The target is a DUF1798 domain-containing protein from Nosocomiicoccus.

Target sequence: MNSDLKSSDLRMYLKEVKHKYETAQNGYNYSFENEIQPFLNYADKIATSIESISSDRYYNSDTKVKLSQQITELAMACHKKEFKTRLFNEKFKFISMWFNYIINKELI

Starting nanobody, numbered sequentially rather than by an antibody scheme: QLQLVESGGGLVQAGGSLRLSCTASGSTYMMGWFRQGPGKEREFVAVIPESGTTSYYVDSVKGRFTISRDNAKNTLYLQMNSLKSEDTAVYYCAAKQEGSDNFKYWGKGTRVTVSS

The two are predicted to dock like this:
Amino acid sequence: MNSDLKSSDLRMYLKEVKHKYETAQNGYNYSFENEIQPFLNYADKIATSIESISSDRYYNSDTKVKLSQQITELAMACHKKEFKTRLFNEKFKFISMWFNYIINKELI
Amino acid sequence: QLQLVESGGGLVQAGGSLRLSCTASGSTYMMGWFRQGPGKEREFVAVIPESGTTSYYVDSVKGRFTISRDNAKNTLYLQMNSLKSEDTAVYYCAAKQEGSDNFKYWGKGTRVTVSS
């Protein structure tokens, strides 16, 4: 578990998940063991670190659980060609909004 | 230390169905099914995270197989419908603990034979 979460880690997650989704939509077939599994491991570390951040009025325990779940769910879903663009955008927007909140409020 | 025991394999005609089960001796983070056909390397079939909400399948089984889990029973399932001869394999249950990079725990497998 890496507890040294940085703003650059959050921004990198958003960049990578979007790139993986666009690449899947262009027809690329991911290898589970070589490509998907390592990214899921990476996303799990982000999600775990997100739960360890101090709460405030808006970033509370319910939000932490939901955000952590969305991070790991999107990390898997972004590799799926059949994952609908509307659903990707909704999850991406949700995660991006809270990452920006965490960064702007200097909670990390 | 974590032990996985598969069951539900057998002989079935093409177009038929089977349901595989895998009971874990304790809680797990990520679980999946892999298979090894005659003369082939082991291949990924399906994986499901602890939350149970988002699963991933190899293309050849999409729409035919459904992975699910019951965390209260530490049990993983694979519902296999519309079976084809190419689905013939030994099916392995695998589990990964939180923080681990790899699936470390494997069952001994259950044999599925699909006859035409």

All structures and effects on binding here are a prediction model's estimates, presumably sensible but not measured.

The first candidate, T54V, is expected to help binding. The binder's Thr54 rests against target Met76 and Ala77, and valine keeps both contacts while adding target Glu73. Swapping a hydroxyl for a methyl group preserves the branched shape and probably suits this largely nonpolar patch of helix. This candidate becomes the reference, the best design so far, on which further edits are made and judged.

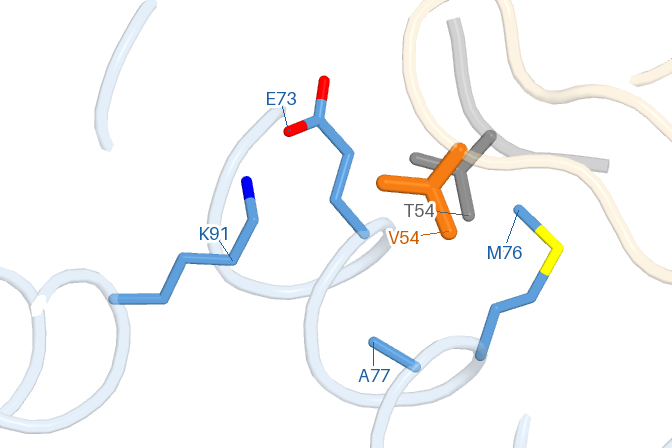
T54V, with the old side chain in gray, the new one in orange, and target Glu73, Met76, Ala77 and Lys91 in blue. Throughout, dashed lines are the polar contacts of just the one model drawn; the description keeps to bonds found in a majority of the models.

T53R is predicted to be very harmful. The binder's Thr53 hydrogen-bonds to target Glu73. Arginine might seem a natural partner for glutamate, but the model cannot place this candidate with confidence. Perhaps the long side chain does not fit where a short one already reaches its partner.

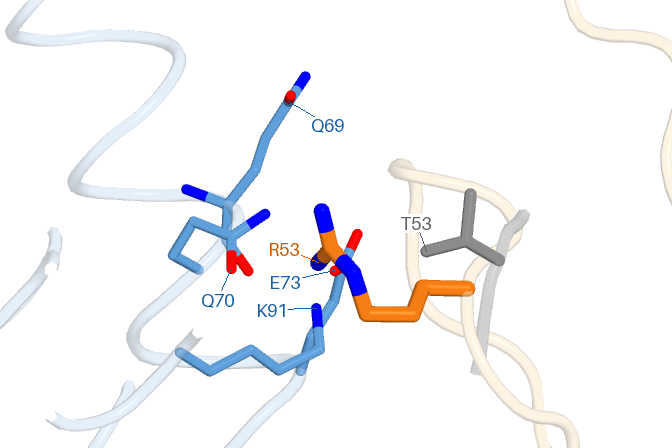
T53R overlaid on the reference pose, near target Gln69, Gln70, Glu73 and Lys91.

D101Y is expected to hurt badly. The binder's Asp101 forms a salt bridge with target Lys45. Tyrosine instead lies against target Leu40, Asn41 and Asp44, with backbone hydrogen bonds to Gln37 and Asn41. Meanwhile, binder Tyr29 loses its hold on target Asp44 and Thr72, suggesting that the bulky ring gains contacts at another residue's expense.

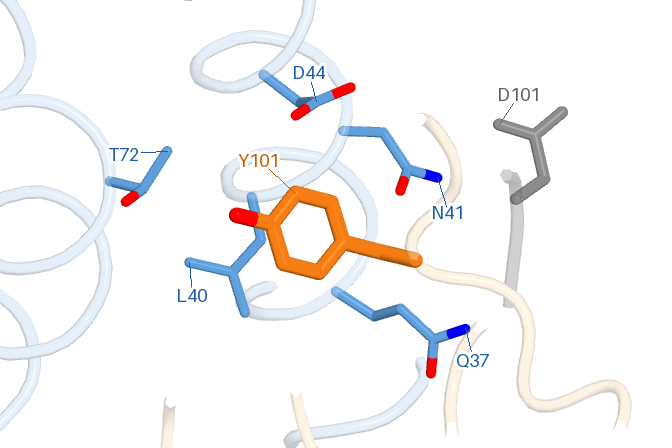
D101Y, with the old binder laid onto the new pose, beside target Gln37, Leu40, Asn41 and Asp44.

With Y56W, the predicted effect is harmful. Both rings touch target Ile36, Met76 and Lys80, but tryptophan trades target Phe32 for His79. That exchange does not clearly explain the result, though the larger ring may be harder to accommodate.

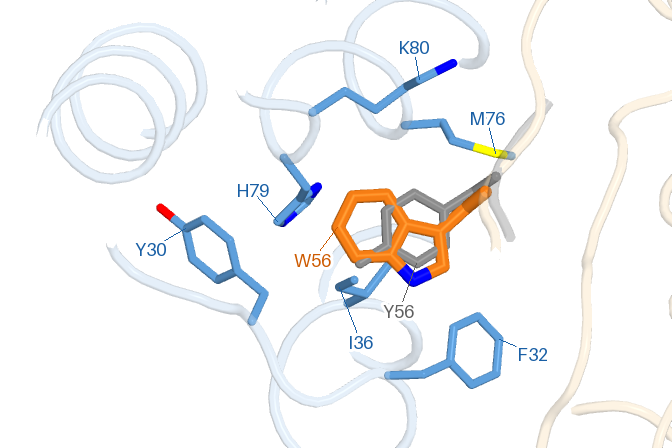
Y56W among target Phe32, Ile36, Met76, His79 and Lys80.

S55M is predicted to be harmless, but offers no gain and is not kept. Binder residue 55 hydrogen-bonds to target Lys80 through the backbone, which methionine can do just as serine does.

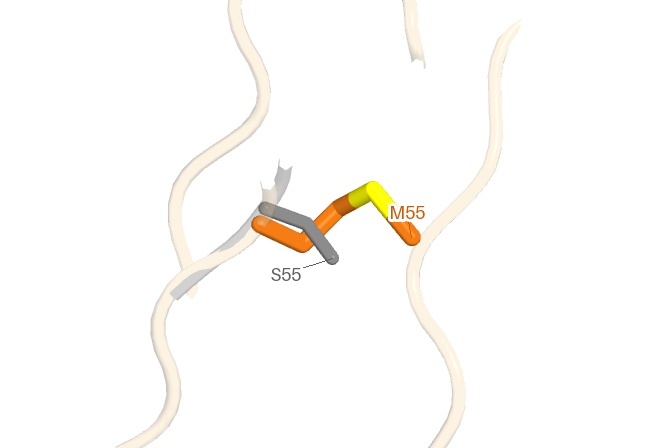
S55M, with no target residue close enough to be drawn.

Together, M30L/Y56I are expected to help greatly. Binder Leu30 touches target Leu40, as methionine did. Binder Ile56 keeps tyrosine's contacts with target Ile36, Met76 and Lys80 but gives up Phe32, which now meets binder Phe34. Binder Tyr29 loses its hydrogen bond to target Asp44. A smaller residue at 56 may let the surfaces settle together, although this pair alone cannot assign the credit. Both edits enter the reference.

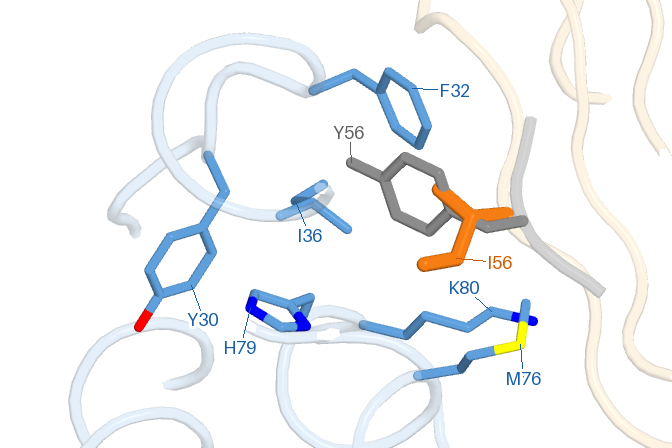
Y56I among target Phe32, Ile36, Met76, His79 and Lys80.

T53R/G99H is predicted to do severe harm. In the reference, binder Thr53 hydrogen-bonds to target Glu73, and binder Gly99 makes a backbone hydrogen bond to target Asp44. The candidate has no reliable docked arrangement. Since T53R alone had the same effect earlier, little can be inferred about histidine at 99.

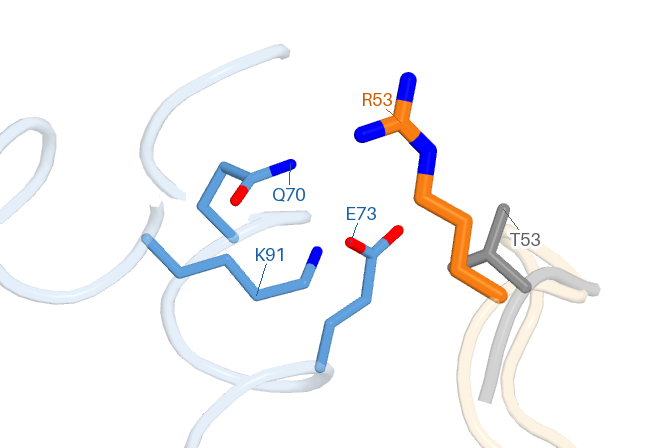
T53R superimposed on the reference pose, with target Gln70, Glu73 and Lys91.

The reversal L30M is expected to make little difference. Either side chain meets target Leu40. Binder Tyr29 regains its hydrogen bond to target Asp44, while some packing on target Thr72 and Asn41 disappears. This points to Y56I as the source of the earlier pair's gain. Leu30 stays in the reference.

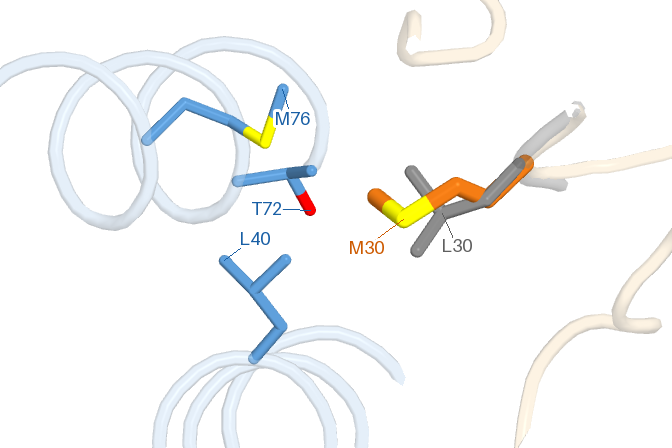
L30M beside target Leu40, Thr72 and Met76.

N102Q is expected to hurt. Binder Asn102 sits against target Gln37 and makes both backbone and side-chain hydrogen bonds to target Asn41. Glutamine holds no lasting contact, and binder Tyr29, Leu30 and Lys96 also lose packing. The amide group is unchanged, so the extra methylene probably carries it out of position.

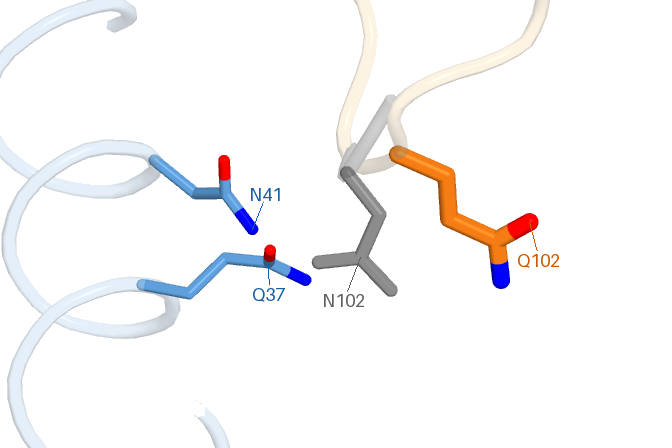
N102Q with target Gln37 and Asn41.

The charge reversal E98K is predicted to be helpful. Binder Glu98 lies near target Glu51, placing two negative charges together. Lysine turns that likely repulsion into a salt bridge, and binder Val47 gains contact with target Met76. Lys98 is carried into the reference.

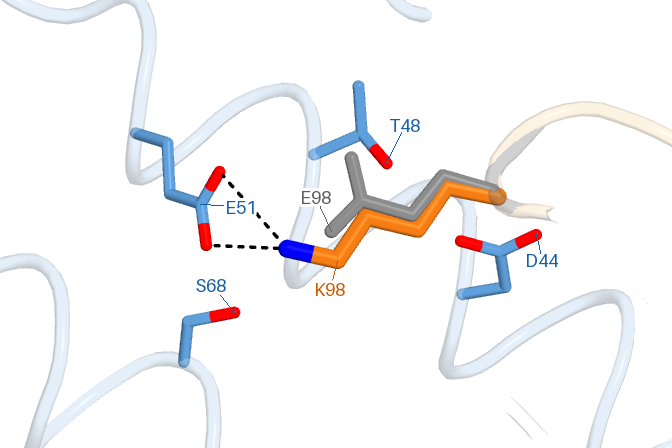
E98K near target Asp44, Thr48, Glu51 and Ser68.

V54T/N102T is expected to hurt a great deal. Binder Val54 now touches target Glu73, Met76, Ala77 and Phe83, whereas threonine reaches only Met76 and Ala77. Binder Thr102 loses the hydrogen bonds to target Asn41 and only grazes Gln37. Earlier candidates suggest that both edits contribute, but their shares are unknown.

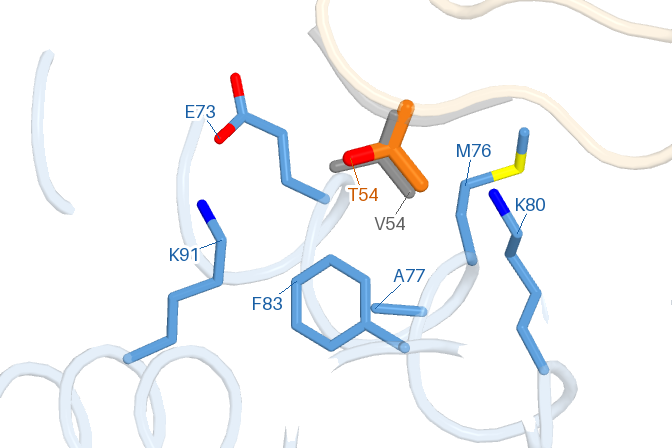
V54T beside target Glu73, Met76, Ala77 and Phe83.

For I48L/D101Q, the predicted effect is neutral, and the reference stands. Binder residue 48 hardly reaches target Met76 in either form. Binder Asp101, which in this reference touches target Asn41 and has no salt bridge, gives way to a glutamine that hydrogen-bonds to the same residue. A negative charge at 101 therefore seems dispensable.

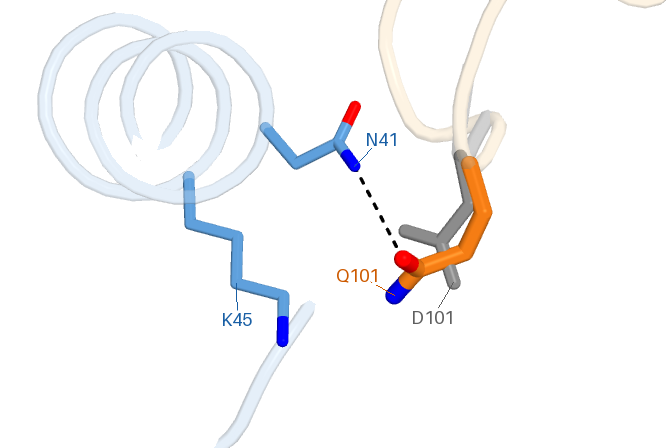
D101Q with target Asn41 and Lys45.

F103G is predicted to be strongly harmful. Binder Phe103 lies against target Phe32 and makes a backbone hydrogen bond to target Gln37. Glycine keeps neither, and binder Val47, Lys96 and Asn102 lose packing too. Removing the ring and loosening the chain probably unsettles even the backbone contact.

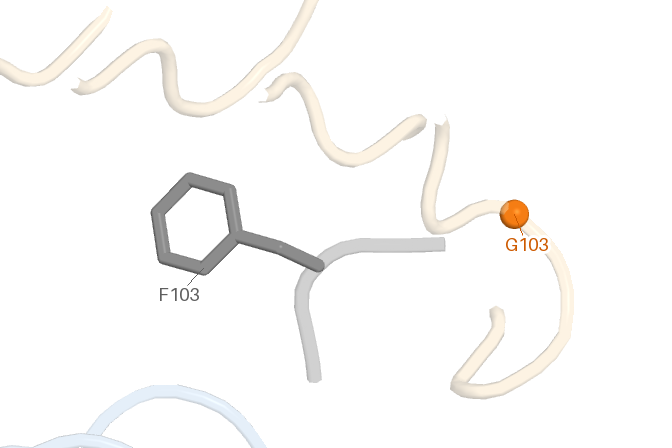
F103G, with the old binder laid onto the new pose and no target residue near enough to be drawn.

The pair T53I/N102S is expected to hurt. Binder Ile53 still touches target Glu73 but lacks a hydroxyl to bond with it. Binder Ser102 no longer holds target Gln37 or Asn41. Either loss could account for the outcome.

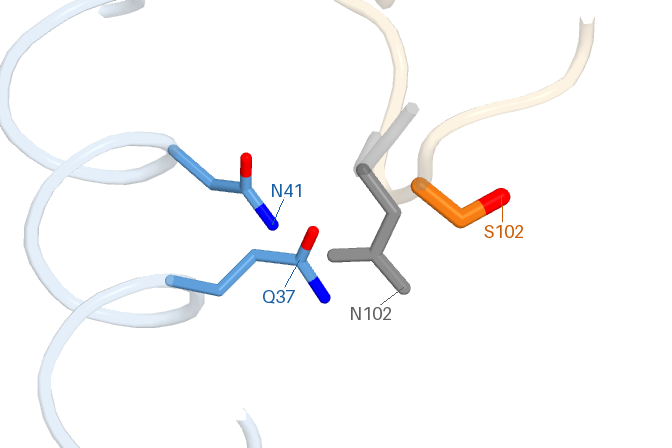
N102S with target Gln37 and Asn41.

Considerable harm is predicted for L30P. Binder residue 30 leaves target Leu40 for Met76. Despite some new contacts elsewhere, binder Lys96 loses its salt bridge to target Asp44, and binder Val54 loses target Glu73. Proline restricts the backbone and lacks an amide hydrogen, which may explain such widespread shifts.

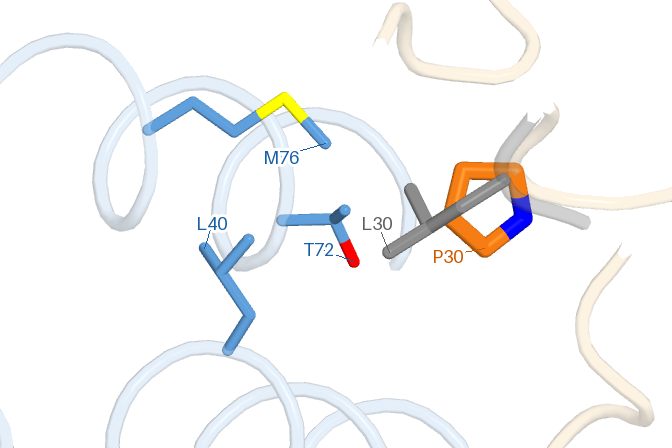
L30P beside target Leu40, Thr72 and Met76.

N102E is predicted to be harmful. Glutamate only brushes target Gln37 and loses asparagine's hydrogen bonds to target Asn41, while binder Phe103 loses its backbone bond to target Gln37. Glutamine, threonine, serine and glutamate all fail to reproduce these contacts, suggesting that both the length and the amide of asparagine matter.

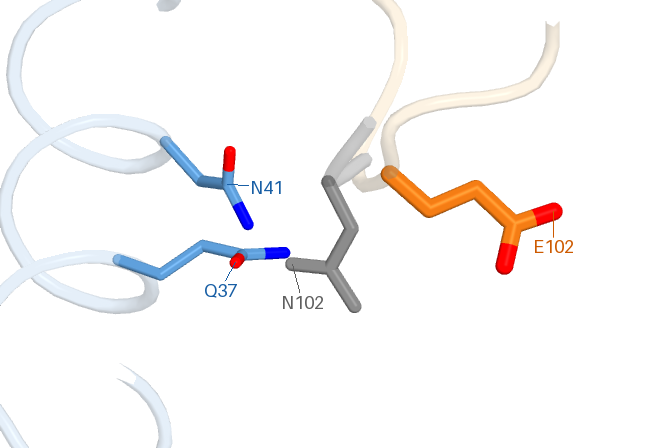
N102E with target Gln37 and Asn41.

K98L is expected to hurt severely. Leucine rests against target Asp44 but cannot replace lysine's salt bridge to target Glu51, and binder Leu30, Val47 and Val54 lose packing. This acidic stretch of helix appears to favor a positive partner over a nonpolar one.

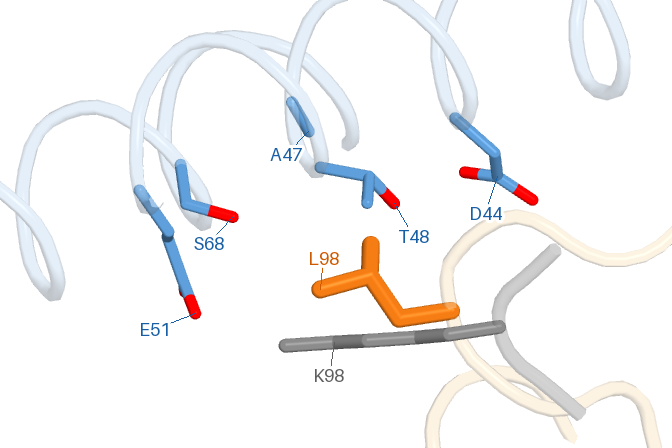
K98L near target Asp44, Ala47, Thr48 and Glu51.

I56L is predicted to be harmless, without improving on the reference. Both isomers contact target Ile36, Met76 and Lys80, so a medium-sized aliphatic side chain seems to matter more than where it branches. The binder keeps Ile56.

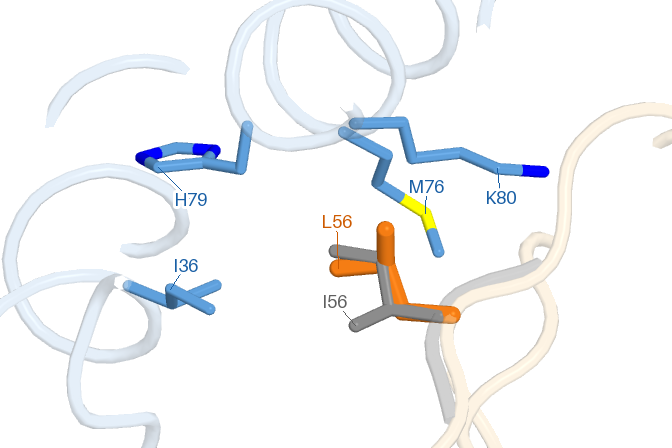
I56L among target Ile36, Met76, His79 and Lys80.

T53S is expected to leave binding about the same and is not adopted. Serine preserves the hydrogen bond to target Glu73, which suggests that threonine's hydroxyl does the work and its methyl group is optional.

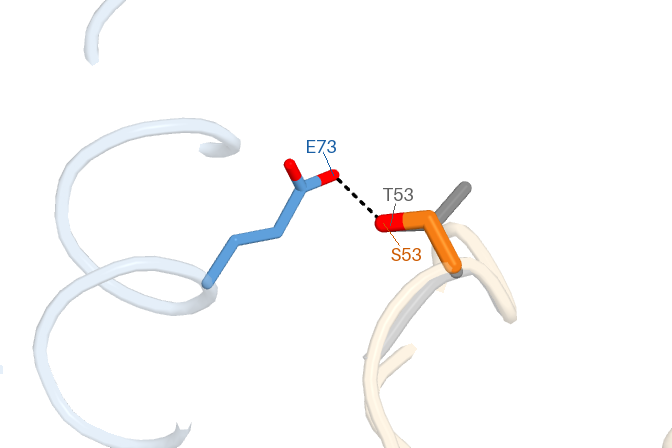
T53S beside target Glu73.

The best design of the series carries M30L/T54V/Y56I/E98K. Its interface is modelled with confidence, and it is predicted to bind far better than the starting nanobody.

Final sequence: QLQLVESGGGLVQAGGSLRLSCTASGSTYLMGWFRQGPGKEREFVAVIPESGTVSIYVDSVKGRFTISRDNAKNTLYLQMNSLKSEDTAVYYCAAKQKGSDNFKYWGKGTRVTVSS

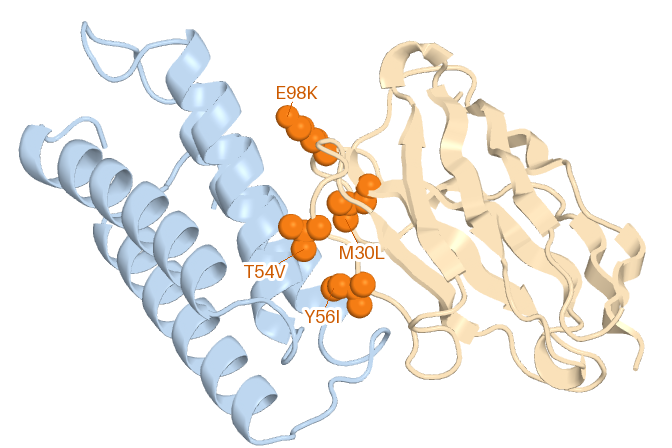
The whole final complex, with the target in pale blue, the binder in pale orange, and side chains that differ from the start as orange spheres.

The predictions favor a binder that meets the target's nonpolar surface around Ile36, Met76 and Ala77 with compact aliphatic side chains: valine at 54, and isoleucine or leucine at 56. Leucine or methionine at binder position 30 covers target Leu40. Binder Phe103 covers target Phe32, alongside binder Phe34, Phe44 and Val47, which are not varied here.

Among polar contacts, they favor a small hydroxyl side chain at binder position 53 for target Glu73, asparagine at 102 for target Gln37 and Asn41, and lysine at 98 for target Glu51. Binder Tyr29 and Lys96 both engage target Asp44 and often lose contacts in poorer candidates, so they are probably worth preserving. Binder positions 48, 55 and 101 show some tolerance.

On the binder, the predictions argue against arginine at 53, large aromatic rings at 56 or 101, glutamate or leucine at 98, proline at 30, glycine at 103, and replacing Asn102, even with its close relative glutamine.